# Side-chain substitutions in a minibinder for a bacterial CHAT domain

The target, a bacterial CHAT domain-containing protein: MRWIGCNKASSHGTRSLRPSDPPRALVLEGNLDPELHSERSEEHLLRTWFDSQGILLAYKNVHSLEDLPILAKRIRANRPPFIHISCHGGHDDSGRPYIFFAPSSARRERIYLDDNRTVEVFRDAFEGMPVLFSACLLGKYRQQIERLRHEAGLGPVAAFTREVRDSETMLFELLLYQGVLANGWTFRTAVGNVCEALKCLRVRGGRGKAQRMARVF

The starting minibinder, 94 residues long: MSREELKKIFERIANNKGNIKKVIKEGEIFRDALKEKGLTIFYEEVDKIIKKLKKKDTSKDMRFVLIVILLFIVFFVKYYVDDEEALRKYQKVE

Here is the predicted structure of the unmutated complex.
């Protein structure tokens, strides 16, 4: 999923946020890997939707773990209600979960969730903040995510528990932003409500159970 | 079903989110228009949303999410209203 910052114009210059300022969301986009996908045709539709809803979506490229602390000052100044990290997920042969950002390097640096370096960087950049990992399957690694959350001092952390199609992540994230920014829900409540609604709508022709797509820690 | 009609349906739902009866009525108008156009998957999804909105045990939070989904579907169909081939392709995916 990709987001483009389309509302960069400001009539106010440098100043503190005012109650009348549009709601803000910040996407740390590390998922622009030409090998994995091309630009989706839905990008203009989503930008048009968020413009119509008065949601200002800011977008920052992330190419490495070390980019995160550099961005942290701007993140705090914008006061987003949660951090949205668009990335790739995986695990190595021993089952250790990692993320990576593309196209930041020719070698695709693996950022292991359980590394002390990862914990230190996330603490420095995001302490106190809820985090969404927009990457497939990371939500299966409960121990490693909970350890990262606790040791980095993060707020609630959400991640997908299965493979998700781009269209599914797009809808999930749109609804999450609406819940938090337009309806004033906490991050945890918003994730729960969105998952429940999408689960209920996926049953076709019956009342079978659908798998939750995301977990909050 | 025209772009102008879809715009009006969107606005009536968006401006009346607290009036569940009006949201349902506009949703039913949209659903019926989808059926007339042969957009059966969108029809079925919208019909599921309407049925959930009618249930007395549907919570206030669930209603909010369902109304946003409904609004997004109206917006989506309006965005592609003049591209019937794209709408049919998205029906197979969505």

The site is largely helical. Target L45, W49, L171, L174 and L175 offer a hydrophobic surface, which continues toward W185, A197 and L201 and is bordered by polar residues such as H44, Q178 and N193. The binder lays helix 4 along this surface, with helices 1, 3 and 5 adding contacts at the sides.

All structures and binding outcomes here are computed predictions, and none comes from an assay. Each mutant is made from, and compared with, the best design so far, called the working design.

## Y79R/Y90K

This mutant's computed binding goes down sharply, and it is discarded. Binder Y79 hydrogen-bonds to target H44 and rests against L45, while binder Y90 both packs and hydrogen-bonds with target E42. Flexible cations may be poor replacements for rings that do both jobs, but the mutant has no reliable pose in which to check this.

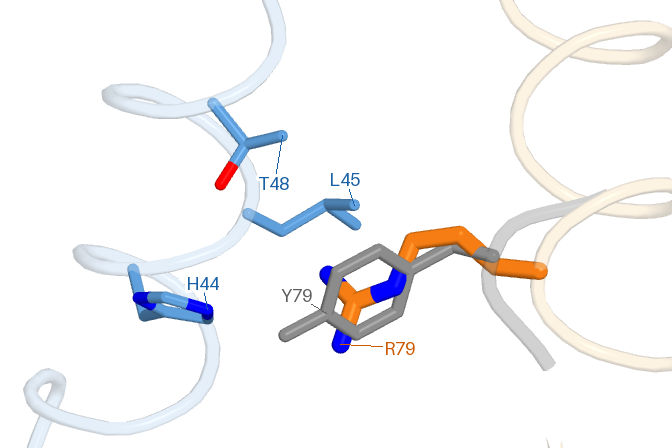
Binder Y79R beside target H44, L45 and T48, with the old side chain gray, the new one orange and target residues blue. These views use one predicted model apiece and draw its polar contacts as dashes; only those that persist from model to model count as bonds in the text.

## I41V/D61L

Predicted affinity is lower with I41V/D61L, so the starting design stays. Binder position 41 makes no lasting target contact with either residue. On helix 4, L61 lies against target W185 and N193 but cannot reproduce the aspartate's hydrogen bond to N193. Binder K48 and I49 also lose touch with target L201, although K52 and M62 reach it instead. Position 61 may prefer a polar group.

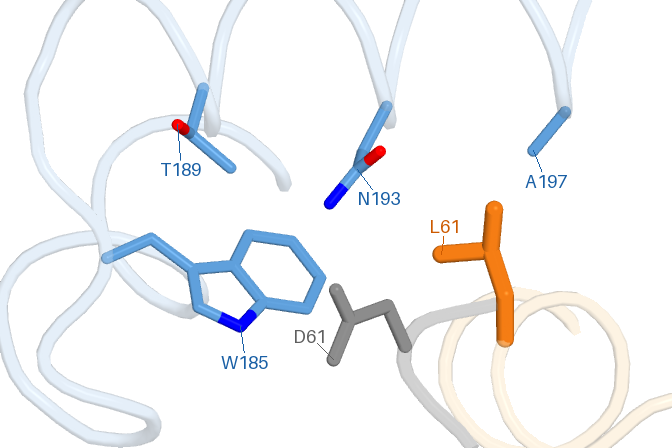
Binder D61L with target W185, T189, N193 and A197.

## D61N/V68Q

Computed binding goes up, and D61N/V68Q becomes the working design. Binder N61 packs on target W185 and N193 without the old hydrogen bond, so that bond appears dispensable. Binder V68 sat against target L175 and Q178, whereas Q68 only grazes them, along with W49 and Q53. Binder K48 also comes near the like charge of target R204. These contacts do not explain the gain.

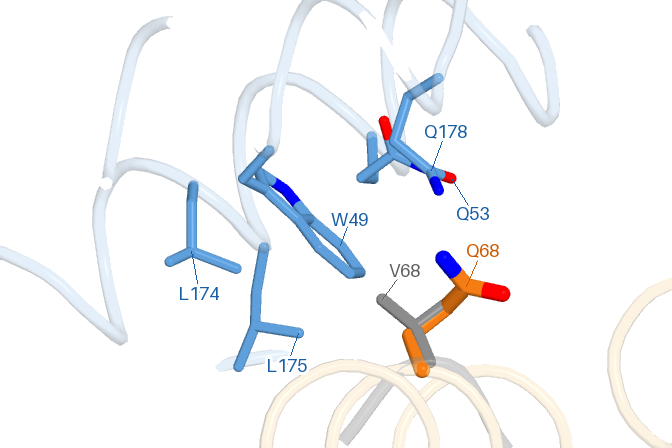
Binder V68Q amid target W49, Q53, L174, L175 and Q178.

## N61T/Y79E

With N61T/Y79E, predicted affinity is much lower, and neither substitution is kept. Binder T61 retains the asparagine's contacts with target W185 and N193. Binder E79, however, only brushes target H44 and T48, giving up the tyrosine's hydrogen bond and its packing on L45. A carboxylate covers a leucine poorly, which makes position 79 the likelier cause.

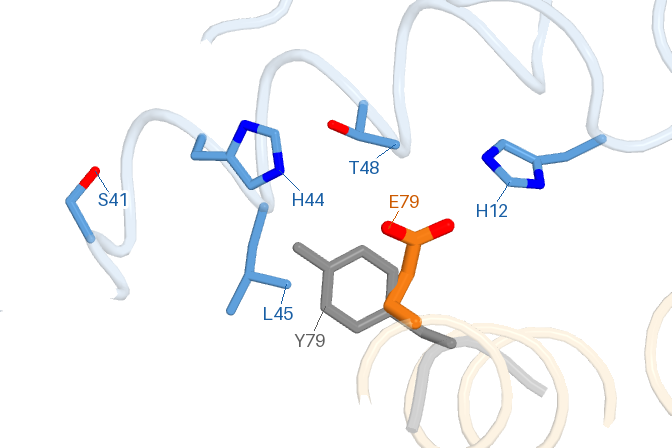
Binder Y79E near target H12, S41, H44, L45 and T48.

## F42I/V65L

The pair F42I/V65L raises predicted affinity and joins the working design. Binder position 42 stays clear of the target. Binder L65 keeps the valine's contacts with target L175, W185, N193 and A197 and extends to V194, suggesting that the extra carbon fills spare room in a mostly nonpolar pocket. Binder Q68 now hydrogen-bonds to target Q53 as well, so either change in contacts could contribute.

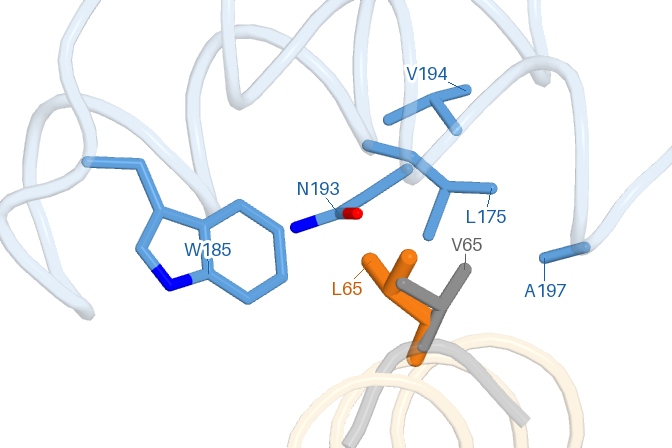
Binder V65L among target L175, W185, N193, V194 and A197.

## I49L/F64D

Here computed binding goes down, and the mutant is set aside. Binder L49 touches target L201 just as isoleucine does. The larger change is at binder position 64, where phenylalanine covers target Q178, N183 and W185 and aspartate holds no steady contact. A short, charged side chain probably cannot replace a ring lying against amides and an indole.

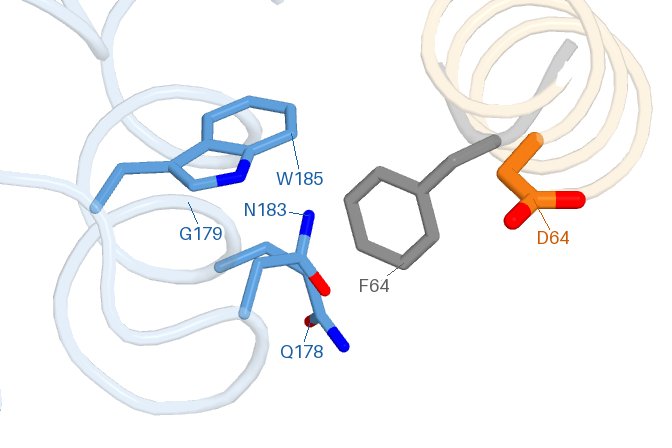
Binder F64D facing target Q178, G179, N183 and W185.

## K48R/K52R/F72L

Predicted affinity is essentially unchanged, and the working design stands. Binder R48 hydrogen-bonds to the target backbone at C200 and L201, where lysine bonded only to L201, while R52 is no more engaged than K52. Binder L72 keeps target W49 and L174 and trades M170 for L171 and L175. The Q68 bond to target Q53 is lost. Leucine seems tolerable at 72, though gains and losses may be cancelling.

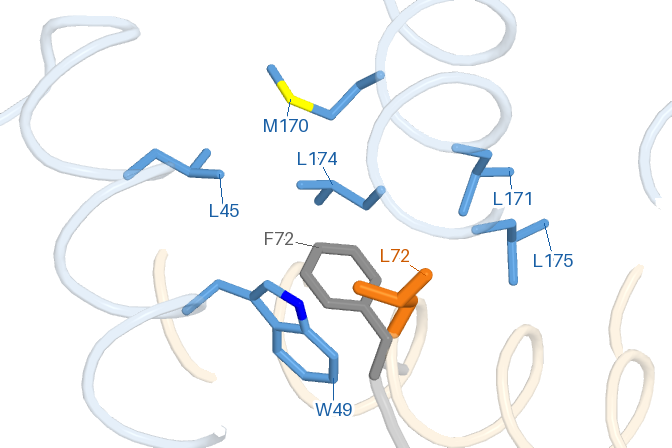
Binder F72L with target L45, W49, M170, L171, L174 and L175.

## N61Q/V93T

These two substitutions leave computed binding about level and are not carried forward. Binder Q61 rests on target W185 as asparagine does, so either amide appears to fit. Near the binder's C terminus, V93 makes a backbone hydrogen bond to target R165, which T93 only skims. That peripheral bond seems to matter little.

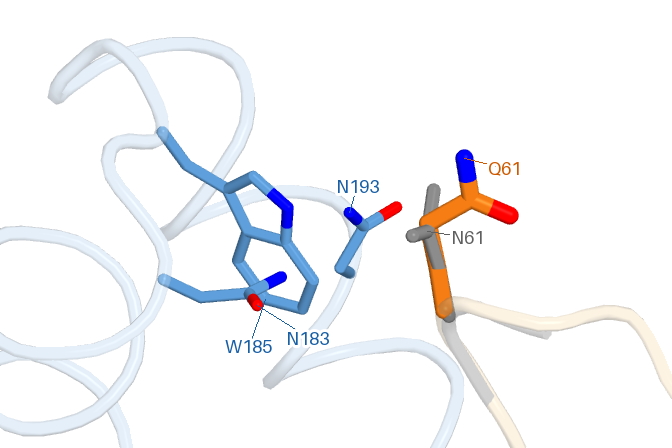
Binder N61Q beside target N183, W185 and N193.

## F64H/Y79K

F64H/Y79K has lower predicted affinity and is dropped. Binder H64 hydrogen-bonds to target N183 but loses the phenylalanine's broad packing. Binder K79 preserves contact with target L45 and bonds to H44. The pose shifts, giving binder E45 a salt bridge with target R165 while I49 and I69 leave target L201. The new polar interactions apparently do not repay the lost hydrophobic contact.

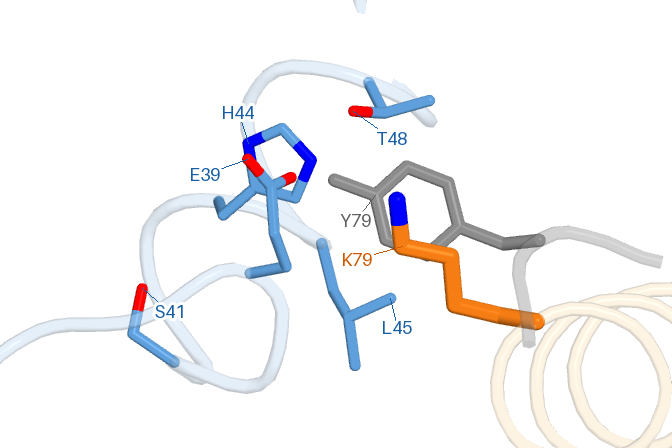
Binder Y79K with target E39, S41, H44, L45 and T48.

## M62F/F76I

Computed binding goes down for M62F/F76I, leaving the working design in place. Binder M62 lies along target E196 and A197, whereas the stiffer F62 touches A197 and C200. Binder I76 still meets target L45, but the Q68 bond to target Q53 disappears. Methionine's flexibility may suit this spot, although the contacts do not single out either substitution.

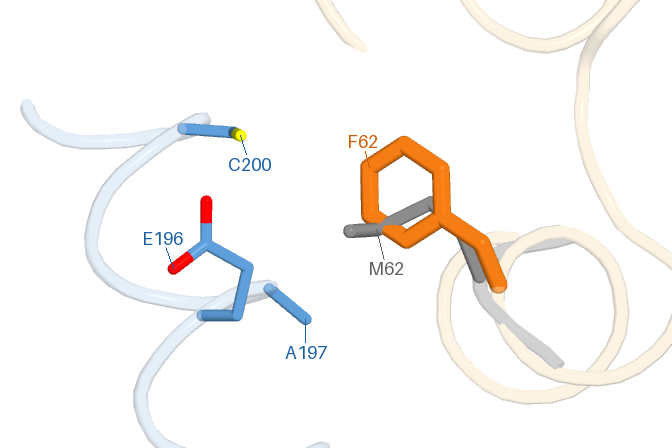
Binder M62F against target E196, A197 and C200.

## K52E/E94A

There is no appreciable change in predicted affinity, and the mutant is not adopted. Reversing the charge at binder position 52, on helix 3, yields only glancing contact with target C200 and L201. At the chain's end, binder A94 forfeits the glutamate's hydrogen bond to target S167 and barely reaches R165. Both positions look peripheral.

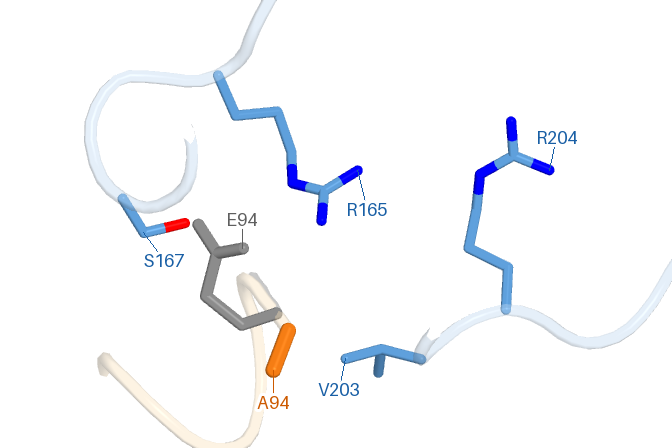
Binder E94A near target R165, S167, V203 and R204.

## L65F/F72L

This combination sends computed binding far down and is rejected. Binder F65 keeps target W185, N193 and A197 but loses L175 and V194. The pose shifts, and binder N61 and F64 come off target W185. Binder L72 makes the same contacts as in K48R/K52R/F72L, where it was tolerated, so the likelier problem is a ring too bulky for the pocket around position 65.

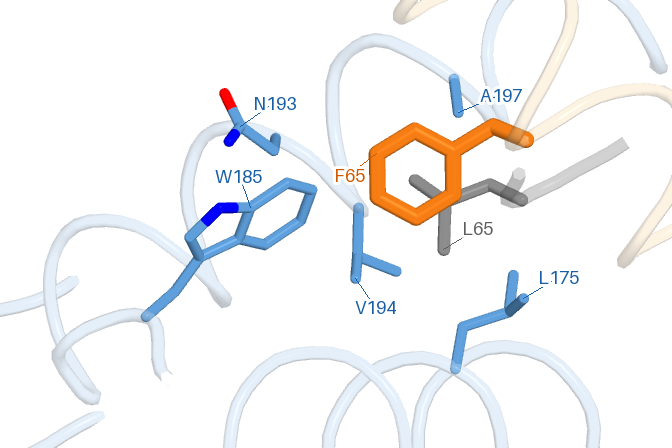
Binder L65F among target L175, W185, N193, V194 and A197.

## I20T/E45Q/F64W

Predicted affinity is higher, and all three substitutions enter the working design. Binder W64 retains target Q178, N183 and W185 and adds G179, whose lack of a side chain plausibly leaves room for the larger ring. Binder Q45 exchanges a salt bridge with target R204 for packing on V203, and position 20 remains away from the target. A benefit from tryptophan would agree with the lower predictions for D64 and H64, but its share is not isolated.

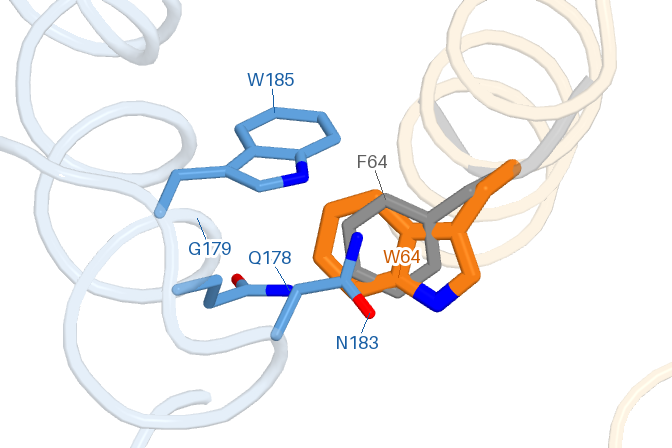
Binder F64W with target Q178, G179, N183 and W185.

## K52R/M62S/L65M

A large drop in computed binding follows K52R/M62S/L65M, so the working design is retained. Binder R52 still touches target C200, and M65 meets the same target residues as leucine. Binder S62, in contrast, loses target E196 and A197, presumably because it is too short. That loss is the clearest suspect, though methionine may also fill the pocket at 65 less snugly.

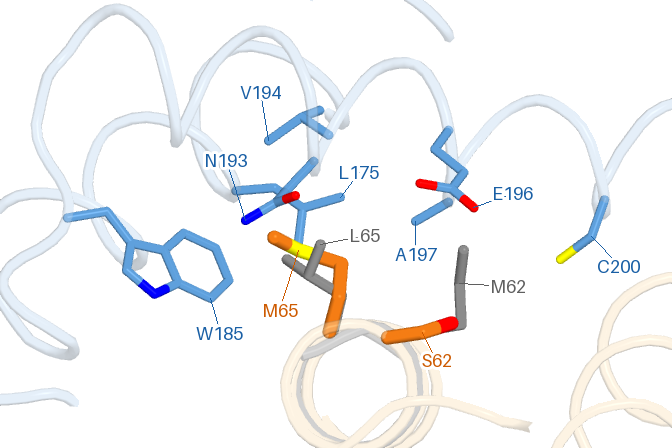
Binder L65M and M62S with target L175, W185, N193, V194, E196, A197 and C200.

## I49R/F72V/Y90W

Predicted affinity is far lower for this mutant, which is not kept. In the working design, binder I49 packs on target L201, F72 on W49, M170, L171 and L174, and Y90 on S167. No dependable pose emerges for the mutant. Placing a charge beside a leucine, shrinking a central hydrophobic residue and enlarging an edge ring could each be responsible.

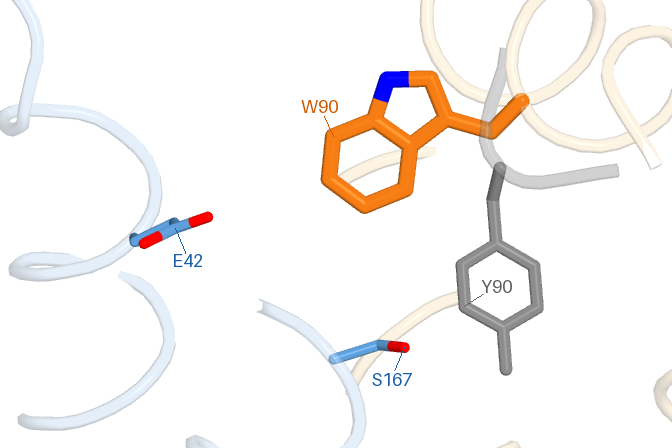
Binder Y90W, with the mutant laid onto the working design's pose, beside target E42 and S167.

## K52R/L65R/K92D

Computed binding goes down steeply, and these substitutions are discarded. Neither binder R52 nor D92 holds a steady target contact. Binder R65 hydrogen-bonds to target N193 but abandons L175, W185 and V194, and as the pose shifts, binder N61, M62 and W64 each lose contact with part of the site. Since K52R was tolerated earlier, the probable cause is a long, charged side chain that the nonpolar pocket cannot accommodate.

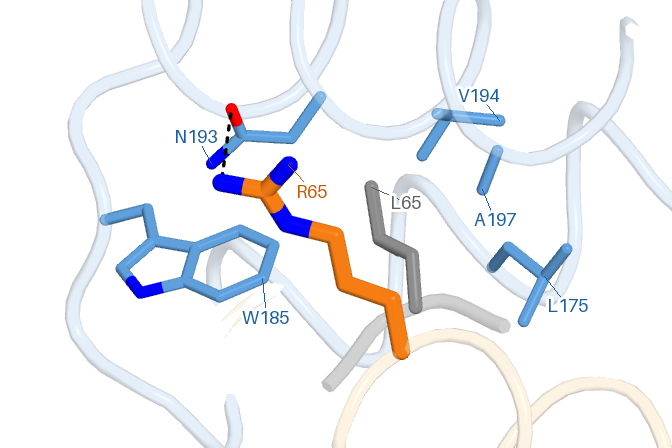
Binder L65R among target L175, W185, N193, V194 and A197.

## The final design

The best design carries I20T/F42I/E45Q/D61N/F64W/V65L/V68Q. Its predicted affinity is far higher than that of the starting design, and its interface is modelled with confidence.

Its sequence: MSREELKKIFERIANNKGNTKKVIKEGEIFRDALKEKGLTIIYEQVDKIIKKLKKKDTSKNMRWLLIQILLFIVFFVKYYVDDEEALRKYQKVE

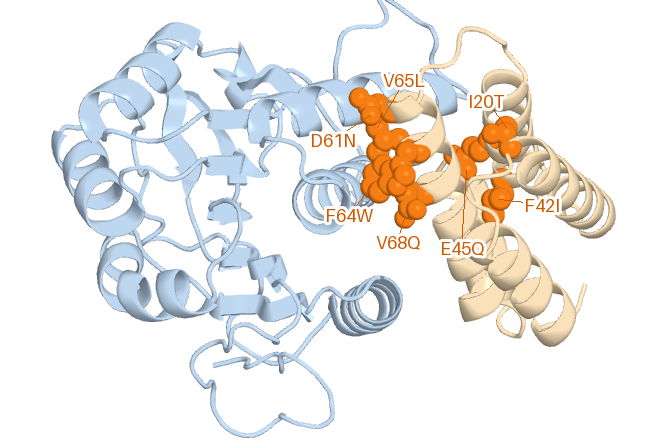
The whole final complex, with the target pale blue, the binder pale orange and the side chains that differ from the start as orange spheres.

## What the target asks of a binder

The predictions favor an interface carried by hydrophobic side chains on binder helix 4. Leucine suits position 65, in the pocket of target L175, W185, V194 and A197, and a large aromatic suits position 64, over target Q178, G179 and N183. Methionine at 62 covers target A197, and isoleucines at 49 and 69 meet target L201. Farther along, binder F72, F75, F76 and Y79 cover the surface around target L45 and W49, with leucine apparently tolerated at 72.

At the margins, the predictions favor an amide at binder position 61 and accommodate glutamine at 68, which can bond to target Q53. Binder positions 52, 93 and 94 appear permissive.

The changes to avoid are a ring or a charge at 65, a small polar residue at 62 or 64, a charge at 79, and new hydrogen bonds bought at the cost of hydrophobic packing. Because every mutant combines substitutions, these preferences remain inferences from predicted binding.